Researcher: The target is the Fe-S assembly protein IscX from Chloroflexota.

Target sequence: MVYTYRERLSGKLTLLSEHEPELYWDSTYAIVVSLMEHHPSRRPTDVGLAELAALIEALPGFQDDPAQATEQFLLDILTVWYEEAT

Starting minibinder sequence: DDVKRKVLVNQVKRIEDYRREPGISDRDREILSEIISLVEEFLSSGGDEEIVRRIKRSLVDLRRETDDDRIRKDINIALILIERIAREEANQ

Backbone model:
């Protein structure tokens, strides 16, 4: 069963914007969509992992603990960004 | 540079996962296996220009053999990464 981000967002965002997604490090696709929306001129080929983490942490609705970023979470996000930008 | 190689390794894992999905045709499974082999050969190479050119040509040929949009995209990403890695390592 595939659950949309909308269901989780609607249930958890009473204290935030009702329509902004809540983003966690494992929200790979939603993070990529948000990166492309907020940084349309950026290319995955030109972003290292430290800069990627900083971009993700600044996204609207990012709720995860910055200390919990792992290289694998960042690589998964970057890989999907290549997929969506190609 | 190291990041792009790590992304390419991560891409291989995603291709392996796709190859195992039950709805994939036998021909497309074979194509995915060949993509994995070519990318792994690239990753183990020292950047030899002739080897890289052959791998890229083989990937382009495989792209023509499938109608699966996900597989064609996987090949395009591999080609982009291989080109960038080879260029960056040649400039070291």
């Amino acid at each position: 069963m595939v659950y949309t981000y909308r269901e989780r967002l609607s249930g958890k965002l009473t204290l935030l914007s009702e329509h902004e997604p809540e983003l966690y490090w494992d929200s790979t696709y939603a993070i990529v969509v948000s990166l492309m929306e907020h940084h349309p001129s950026r290319r995955p080929t030109d972003v290292g992992l430290a800069e990627l983490a900083a971009l993700i942490e600044a996204l609207p609705g990012f709720q995860d603990d910055p200390a919990q970023a792992t290289e694998q979470f960042l690589l998964d996000i970057l890989t999907v960004w290549y997929e969506e930008a190609t | 540079d190291d990041v792009k190689r790590k992304v390419l390794v991560n891409q291989v894992k995603r291709i392996e996962d796709y190859r195992r999905e039950p709805g994939i045709s036998d021909r497309d499974r074979e194509i995915l296996s060949e993509i994995i082999s070519l990318v792994e050969e690239f990753l183990s190479s020292g950047g030899d220009e002739e080897i890289v050119r052959r791998i890229k040509r083989s990937l382009v040929d495989l792209r023509r053999e499938t109608d699966d949009d996900r597989i064609r995209k996987d090949i395009n990403i591999a080609l982009i990464l291989i080109e960038r890695i080879a260029r960056e390592e040649a400039n070291q």

Modeller: All structures and binding outcomes here are computed from a model of the interface, not measured.

Researcher: What does Val7His do in the binder's first helix?

Modeller: It is predicted to weaken binding sharply. Val7 nestles against the target's Leu78, Thr79 and Tyr82, whereas the histidine candidate has no reliable placement. A larger, polar ring probably suits this mostly hydrophobic patch poorly. The starting design remains our reference, the best so far.

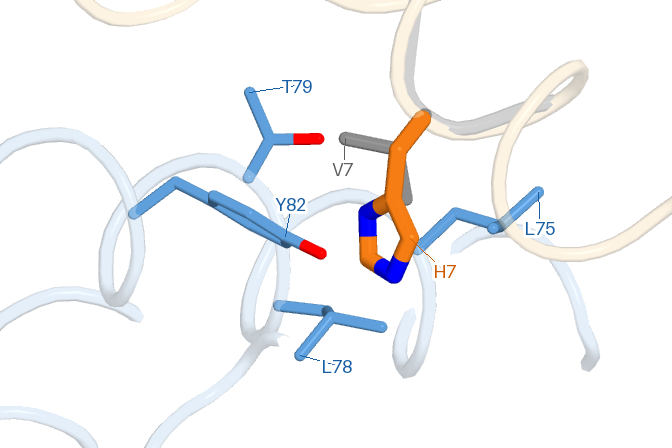
Val7His overlaid on the reference pose near target Leu75, Leu78, Thr79 and Tyr82, with the old side chain gray, the new one orange and target residues blue. Here and below, any dashes link polar atoms that lie close in one sampled model; some don't hold up in repeat predictions, and the text doesn't count them.

Researcher: And Val7Phe?

Modeller: That also ranks far worse, with no dependable bound structure. Phenylalanine is hydrophobic, so greasiness alone is not enough. The space valine fills beside the target's Leu78 and Tyr82 may be too small for a ring.

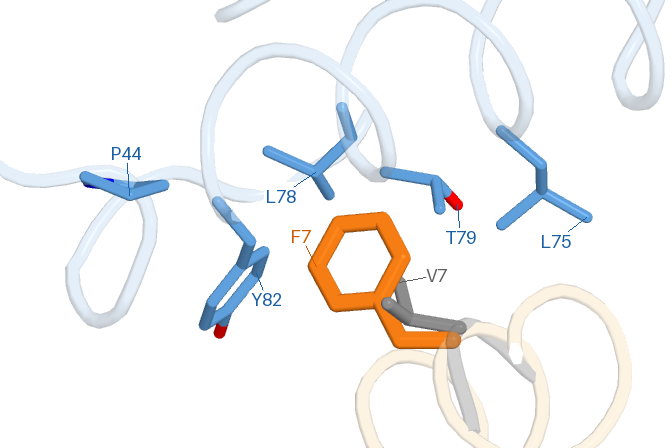
Val7Phe overlaid on the reference pose near target Pro44, Leu75, Leu78, Thr79 and Tyr82.

Researcher: Further along that helix, how does Arg14His fare?

Modeller: The calculation strongly disfavors it. Arg14 lies against the target's Glu83 and forms a salt bridge with it. With histidine, the binder sits differently, and His14 only grazes the target's stretch from Thr45 to Gly48. Shorter and mostly uncharged, histidine probably cannot maintain the bridge.

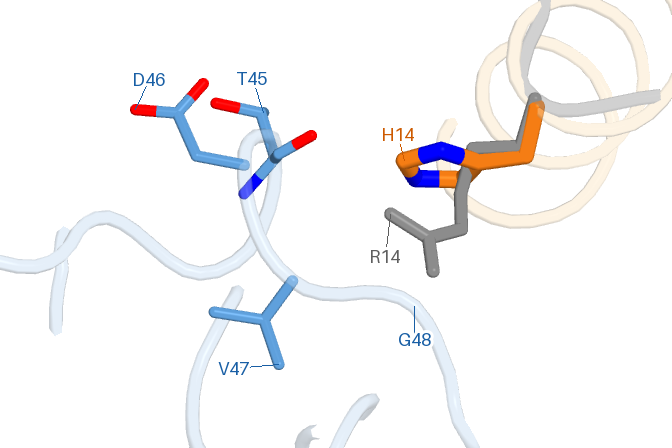
Arg14His with the old binder overlaid on the new pose, near target Thr45, Asp46, Val47 and Gly48.

Researcher: What about Arg54Asp/Asp74Phe/Arg84Glu, in the third and fourth helices?

Modeller: Together they are predicted to boost binding, and this candidate becomes the reference. Binder position 84 trades contact with the target's Thr45 and a salt bridge to Asp46 for a hydrogen bond to Tyr82, whose hydroxyl is a natural partner for glutamate. Phe74 brushes the target's Glu83, where aspartate had no lasting contact, and binder Gln11 gains a hydrogen bond to that same residue. Position 54 stays out of the interface. No single replacement can be given the credit.

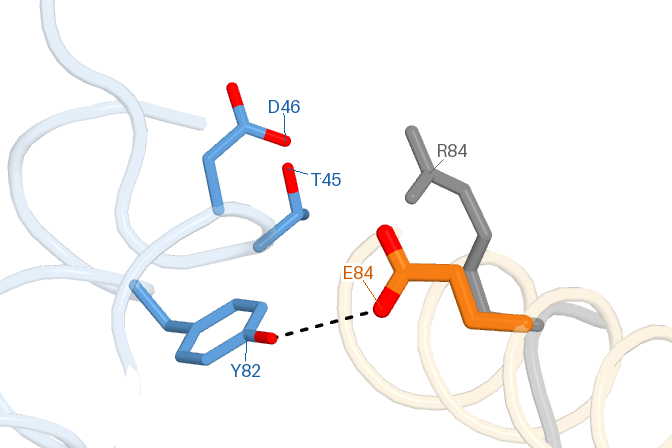
Arg84Glu with target Thr45, Asp46 and Tyr82.

Researcher: From that reference, what happens with Lys6Pro/Arg14Leu/Glu84Arg?

Modeller: The candidate is much less likely to bind, by the model, and finds no trustworthy pose. It removes the side chains that bond to the target's Glu71, Glu83 and Tyr82, respectively, and proline may disrupt the first helix too. Arginine at binder position 84 was compatible with the starting pose, so I suspect the other replacements more, though their effects are not separated.

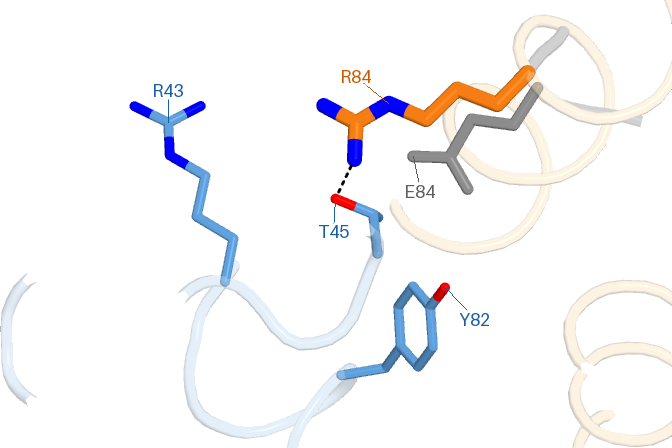
Glu84Arg with target Arg43, Thr45 and Tyr82.

Researcher: How does Lys4Arg/Phe74Val/Ile80Thr compare?

Modeller: It ranks far worse, and its placement is uncertain. In the reference, Lys4 hydrogen-bonds to the backbone of the target's Thr45. Phe74 lightly touches the target's Glu83, while Ile80 skims Thr45, Tyr82 and Thr86. These modest contacts do not explain so large a drop or identify its source.

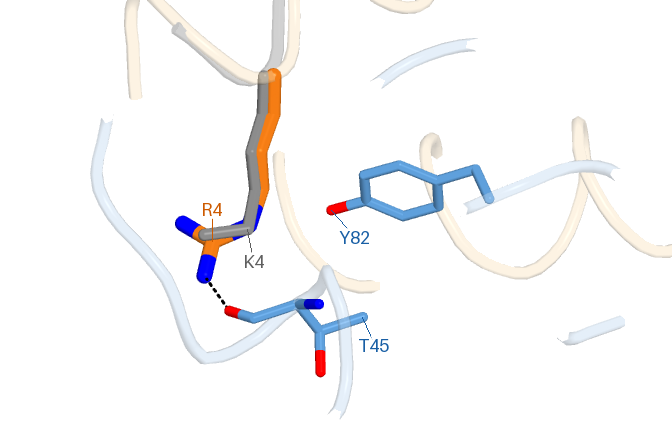
Lys4Arg with target Thr45 and Tyr82.

Researcher: What does Lys6His do alone?

Modeller: It is predicted to diminish binding greatly. Histidine still rests against the target's Leu75 but loses lysine's salt bridge to Glu71. Nearby, binder Asn10 loses its hydrogen bond to the target's Asp76, and Gln11 its contact with Thr79. Lysine's reach and charge seem to help seat this whole stretch of helix.

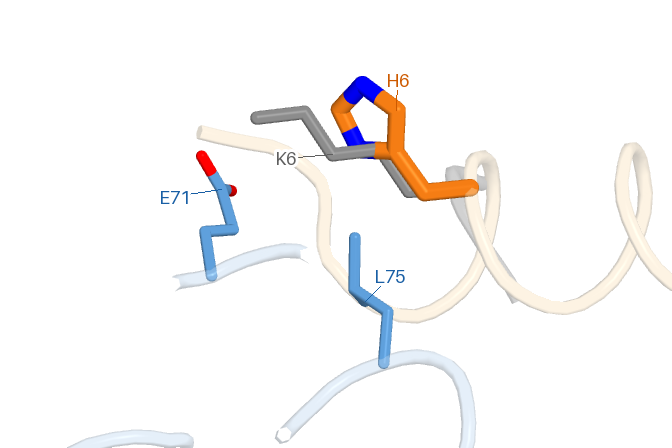
Lys6His with target Glu71 and Leu75.

Researcher: And Gln11Arg, also in the first helix?

Modeller: The calculation disfavors it heavily. Gln11 touches the target's Thr79 and hydrogen-bonds to Glu83. Arginine makes a salt bridge to Glu83 but gives up Thr79. Although binder Lys73 picks up contact with the target's Thr86, Asn10 loses its bond to Asp76 and Arg14 no longer lies snugly against Glu83. The new arginine may crowd the existing one, so the added bridge could cost more than it brings.

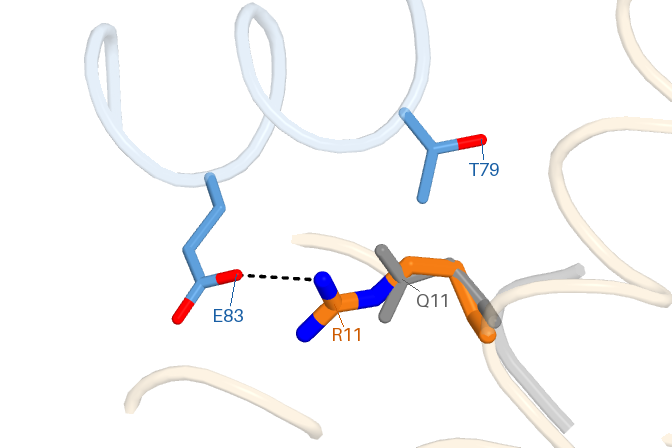
Gln11Arg with target Thr79 and Glu83.

Researcher: Back in the binder's fourth helix, what about Glu84Tyr?

Modeller: This is predicted to weaken binding severely. Glutamate hydrogen-bonds to the target's Tyr82, while the tyrosine candidate has no credible docking. Both glutamate and arginine have been accommodated here, so a rigid ring may fit less readily than a flexible polar chain.

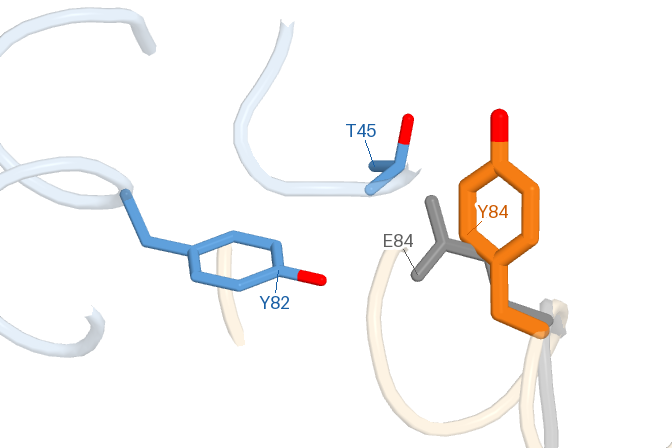
Glu84Tyr overlaid on the reference pose near target Thr45 and Tyr82.

Researcher: What comes of Arg70Glu/Lys73Pro/Asn76Ser?

Modeller: That combination ranks much worse, leaving the pose unresolved. Binder Arg70 has no persistent target contact and Asn76 only brushes the target's Thr86, but Lys73 hydrogen-bonds to the backbone of Glu83. Proline cannot make that bond and tends to distort helices. It is a plausible cause, though not an isolated one.

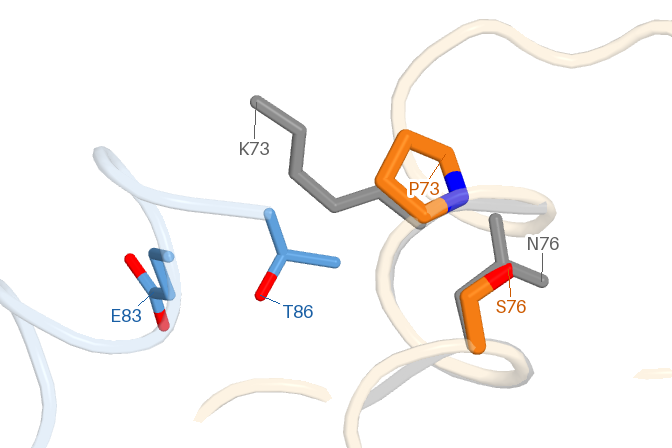
Lys73Pro/Asn76Ser overlaid on the reference pose near target Glu83 and Thr86.

Researcher: How does the model treat Val7Thr?

Modeller: It finds the candidate far less likely to bind and cannot place it reliably. Threonine has nearly valine's shape, with a hydroxyl in place of a methyl. Burying that hydroxyl against the target's Leu78, Thr79 and Tyr82 is probably costly, suggesting that this site needs nonpolar character as well as the right size.

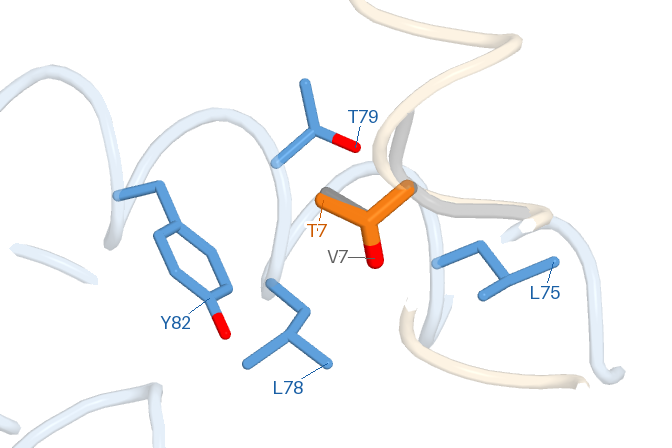
Val7Thr overlaid on the reference pose near target Leu75, Leu78, Thr79 and Tyr82.

Researcher: And Arg14Ser?

Modeller: It ranks worse. Serine only grazes the target's Glu83, so the salt bridge disappears, as does binder Gln11's hydrogen bond to that residue. Asn10 gains a bond to the target's Gln72, apparently without making up the loss. As with histidine, the result suggests that a long, positive side chain matters here.

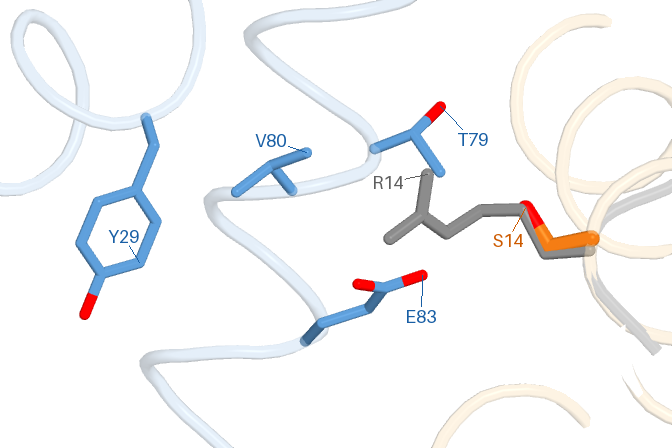
Arg14Ser with target Tyr29, Thr79, Val80 and Glu83.

Researcher: Near the binder's N-terminus, what does Val3Glu do?

Modeller: It is strongly disfavored by the calculation, and no convincing complex emerges. Val3 leans on the target's Leu49. Glutamate would bring a negative charge to that hydrophobic spot on an already acidic target, which may be the difficulty.

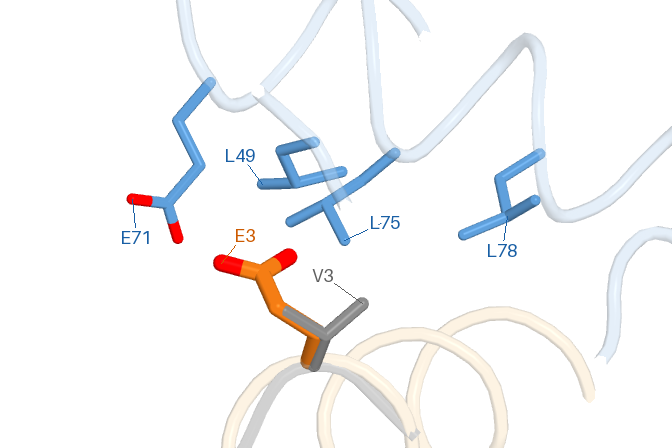
Val3Glu overlaid on the reference pose near target Leu49, Glu71, Leu75 and Leu78.

Researcher: What about Val7Met/Arg14Glu/Leu81Asp?

Modeller: Predicted binding diminishes drastically, again without a reliable pose. Methionine lengthens the side chain facing the target's Leu78, Thr79 and Tyr82. Glutamate puts a like charge opposite Glu83, and aspartate replaces the leucine that rests against Tyr82. Any of these could hurt, and this candidate cannot tell them apart.

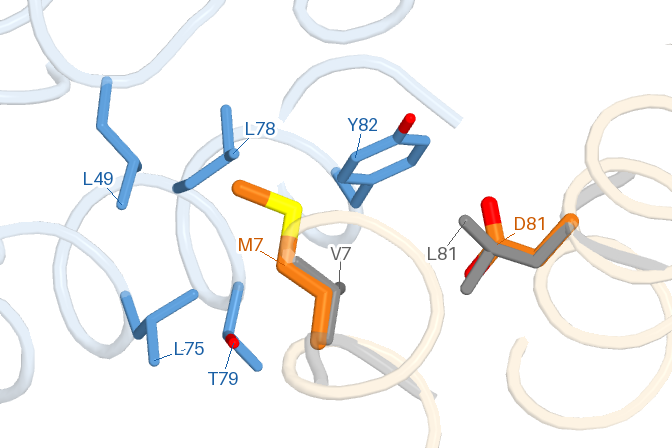
Val7Met/Leu81Asp overlaid on the reference pose near target Leu49, Leu75, Leu78, Thr79 and Tyr82.

Researcher: How does Val7Ile fare?

Modeller: It is predicted to weaken binding, though less than the other replacements of this valine. Isoleucine keeps the contacts with the target's Leu78, Thr79 and Tyr82 and also reaches Leu75. Yet binder Asn10 loses its bond to the target's Asp76, and Gln11 its contact with Thr79. Even one extra carbon may nudge the helix out of place.

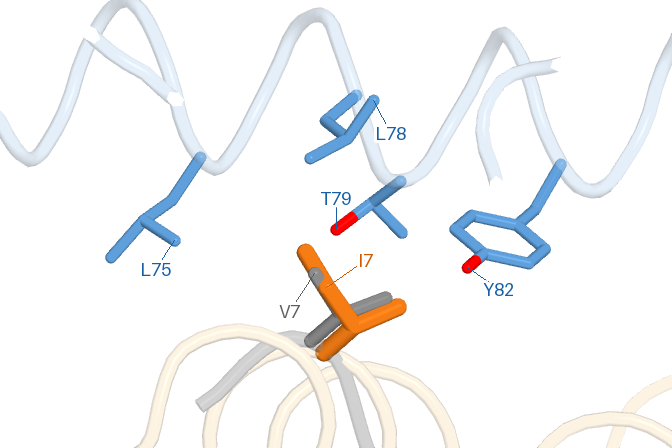
Val7Ile with target Leu75, Leu78, Thr79 and Tyr82.

Researcher: And Gln11Leu?

Modeller: The calculation favors it, making this the new reference. Leucine gives up glutamine's hydrogen bond to the target's Glu83 and only lightly touches that residue and Thr79. Binder Arg14 now rests against Thr79, while Asn10 stops doing so but gains a hydrogen bond to the target's Gln72. Unlike arginine, an uncharged, helix-friendly leucine may let its neighbors settle, though its own contacts explain little of the gain.

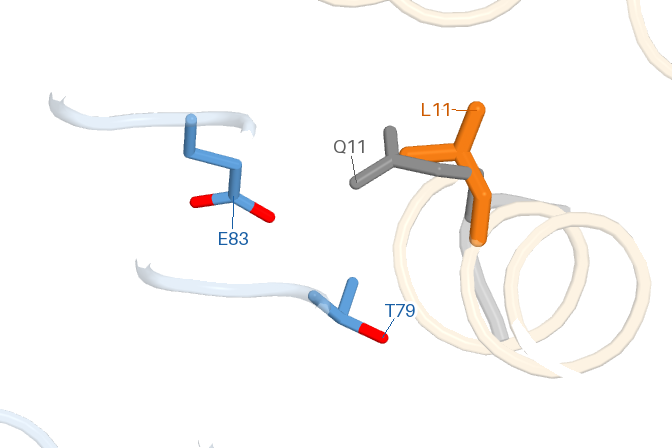
Gln11Leu with target Thr79 and Glu83.

Researcher: With that carried forward, what does Ile77Thr do in the fourth helix?

Modeller: It is predicted to strengthen binding and becomes the reference. Threonine keeps isoleucine's contacts with the target's Tyr82 and Glu83 but lets go of Thr86. Binder Lys73 exchanges its bond to the backbone of Glu83 for a salt bridge with the target's Glu84. Binder Ile80 also settles against the target's Tyr82, and Leu11 against Thr79. The smaller side chain may allow a closer fit overall.

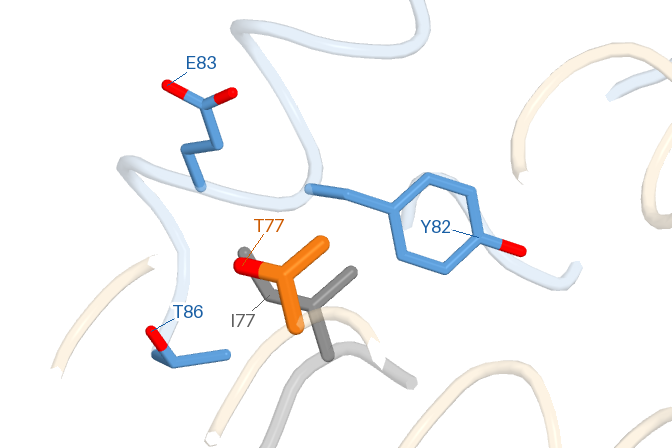
Ile77Thr with target Tyr82, Glu83 and Thr86.

Researcher: What about Val3Gln/Val9Gln/Asn76Asp?

Modeller: It ranks about the same, so the reference stands. Gln3 keeps valine's contact with the target's Leu49, reaches Gly48 and Leu78, and hydrogen-bonds to the backbone of Val47 and Leu49. Binder position 9 stays clear of the target, and the new aspartate just brushes the target's Thr86. More contacts bring no net gain, although the replacements could offset one another. Glutamine's tolerance here suggests that glutamate's problem is charge rather than polarity.

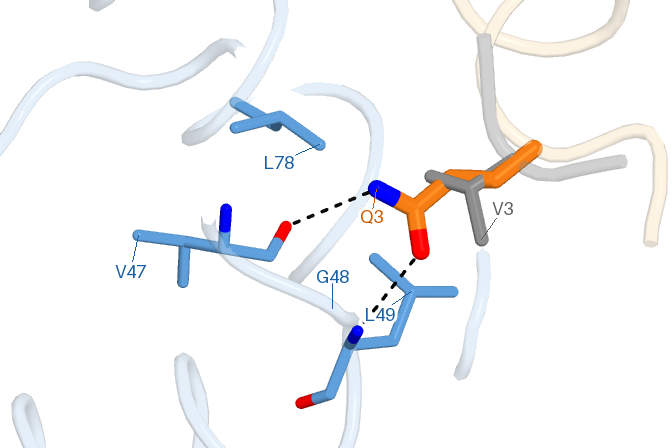
Val3Gln with target Val47, Gly48, Leu49 and Leu78.

Researcher: Which design comes out best overall?

Modeller: The one carrying Gln11Leu/Arg54Asp/Asp74Phe/Ile77Thr/Arg84Glu. It ranks far better than the starting design, and its predicted interface is confident.

Final sequence: DDVKRKVLVNLVKRIEDYRREPGISDRDREILSEIISLVEEFLSSGGDEEIVRDIKRSLVDLRRETDDDRIRKFINTALILIEEIAREEANQ

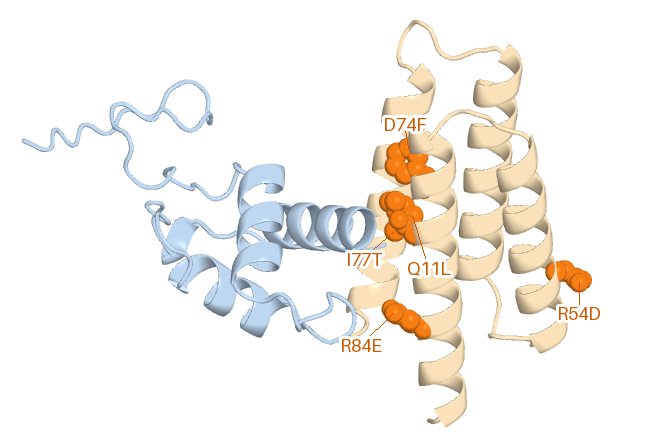
The final complex, with the target pale blue, the binder pale orange and side chains that differ from the start as orange spheres.

Researcher: What does this target want from a binder?

Modeller: The predictions favor a close fit against the target helix running from Glu71 to Glu84. On the binder's first helix, they favor valine at position 7 against the target's Leu78, Thr79 and Tyr82, flanked by long, positive side chains: Lys6 for the target's Glu71 and Arg14 for Glu83. Binder Asn10 supplies hydrogen bonds to the target's Gln72, Asp76 and Thr79, and leucine is preferred at position 11. An uncharged residue at position 3 covers the target's Leu49, while Lys4 bonds to the backbone of Thr45.

On the binder's fourth helix, the favored arrangement surrounds the target's Tyr82 with a small Thr77, hydrophobic Ile80 and Leu81, and a hydrogen-bonding Glu84, which also bonds to Thr45. Binder Phe74 rests against the target's Glu83, and Lys73 pairs with the target's own Glu84. Most of these side chains were never varied alone, so their roles are less certain.

The predictions argue against larger or polar residues at binder position 7, shorter, uncharged ones at 6 and 14, glutamate at 3, arginine at 11, tyrosine at 84, and probably proline in either contacting helix. They favor an added contact only when the neighboring interactions hold up too.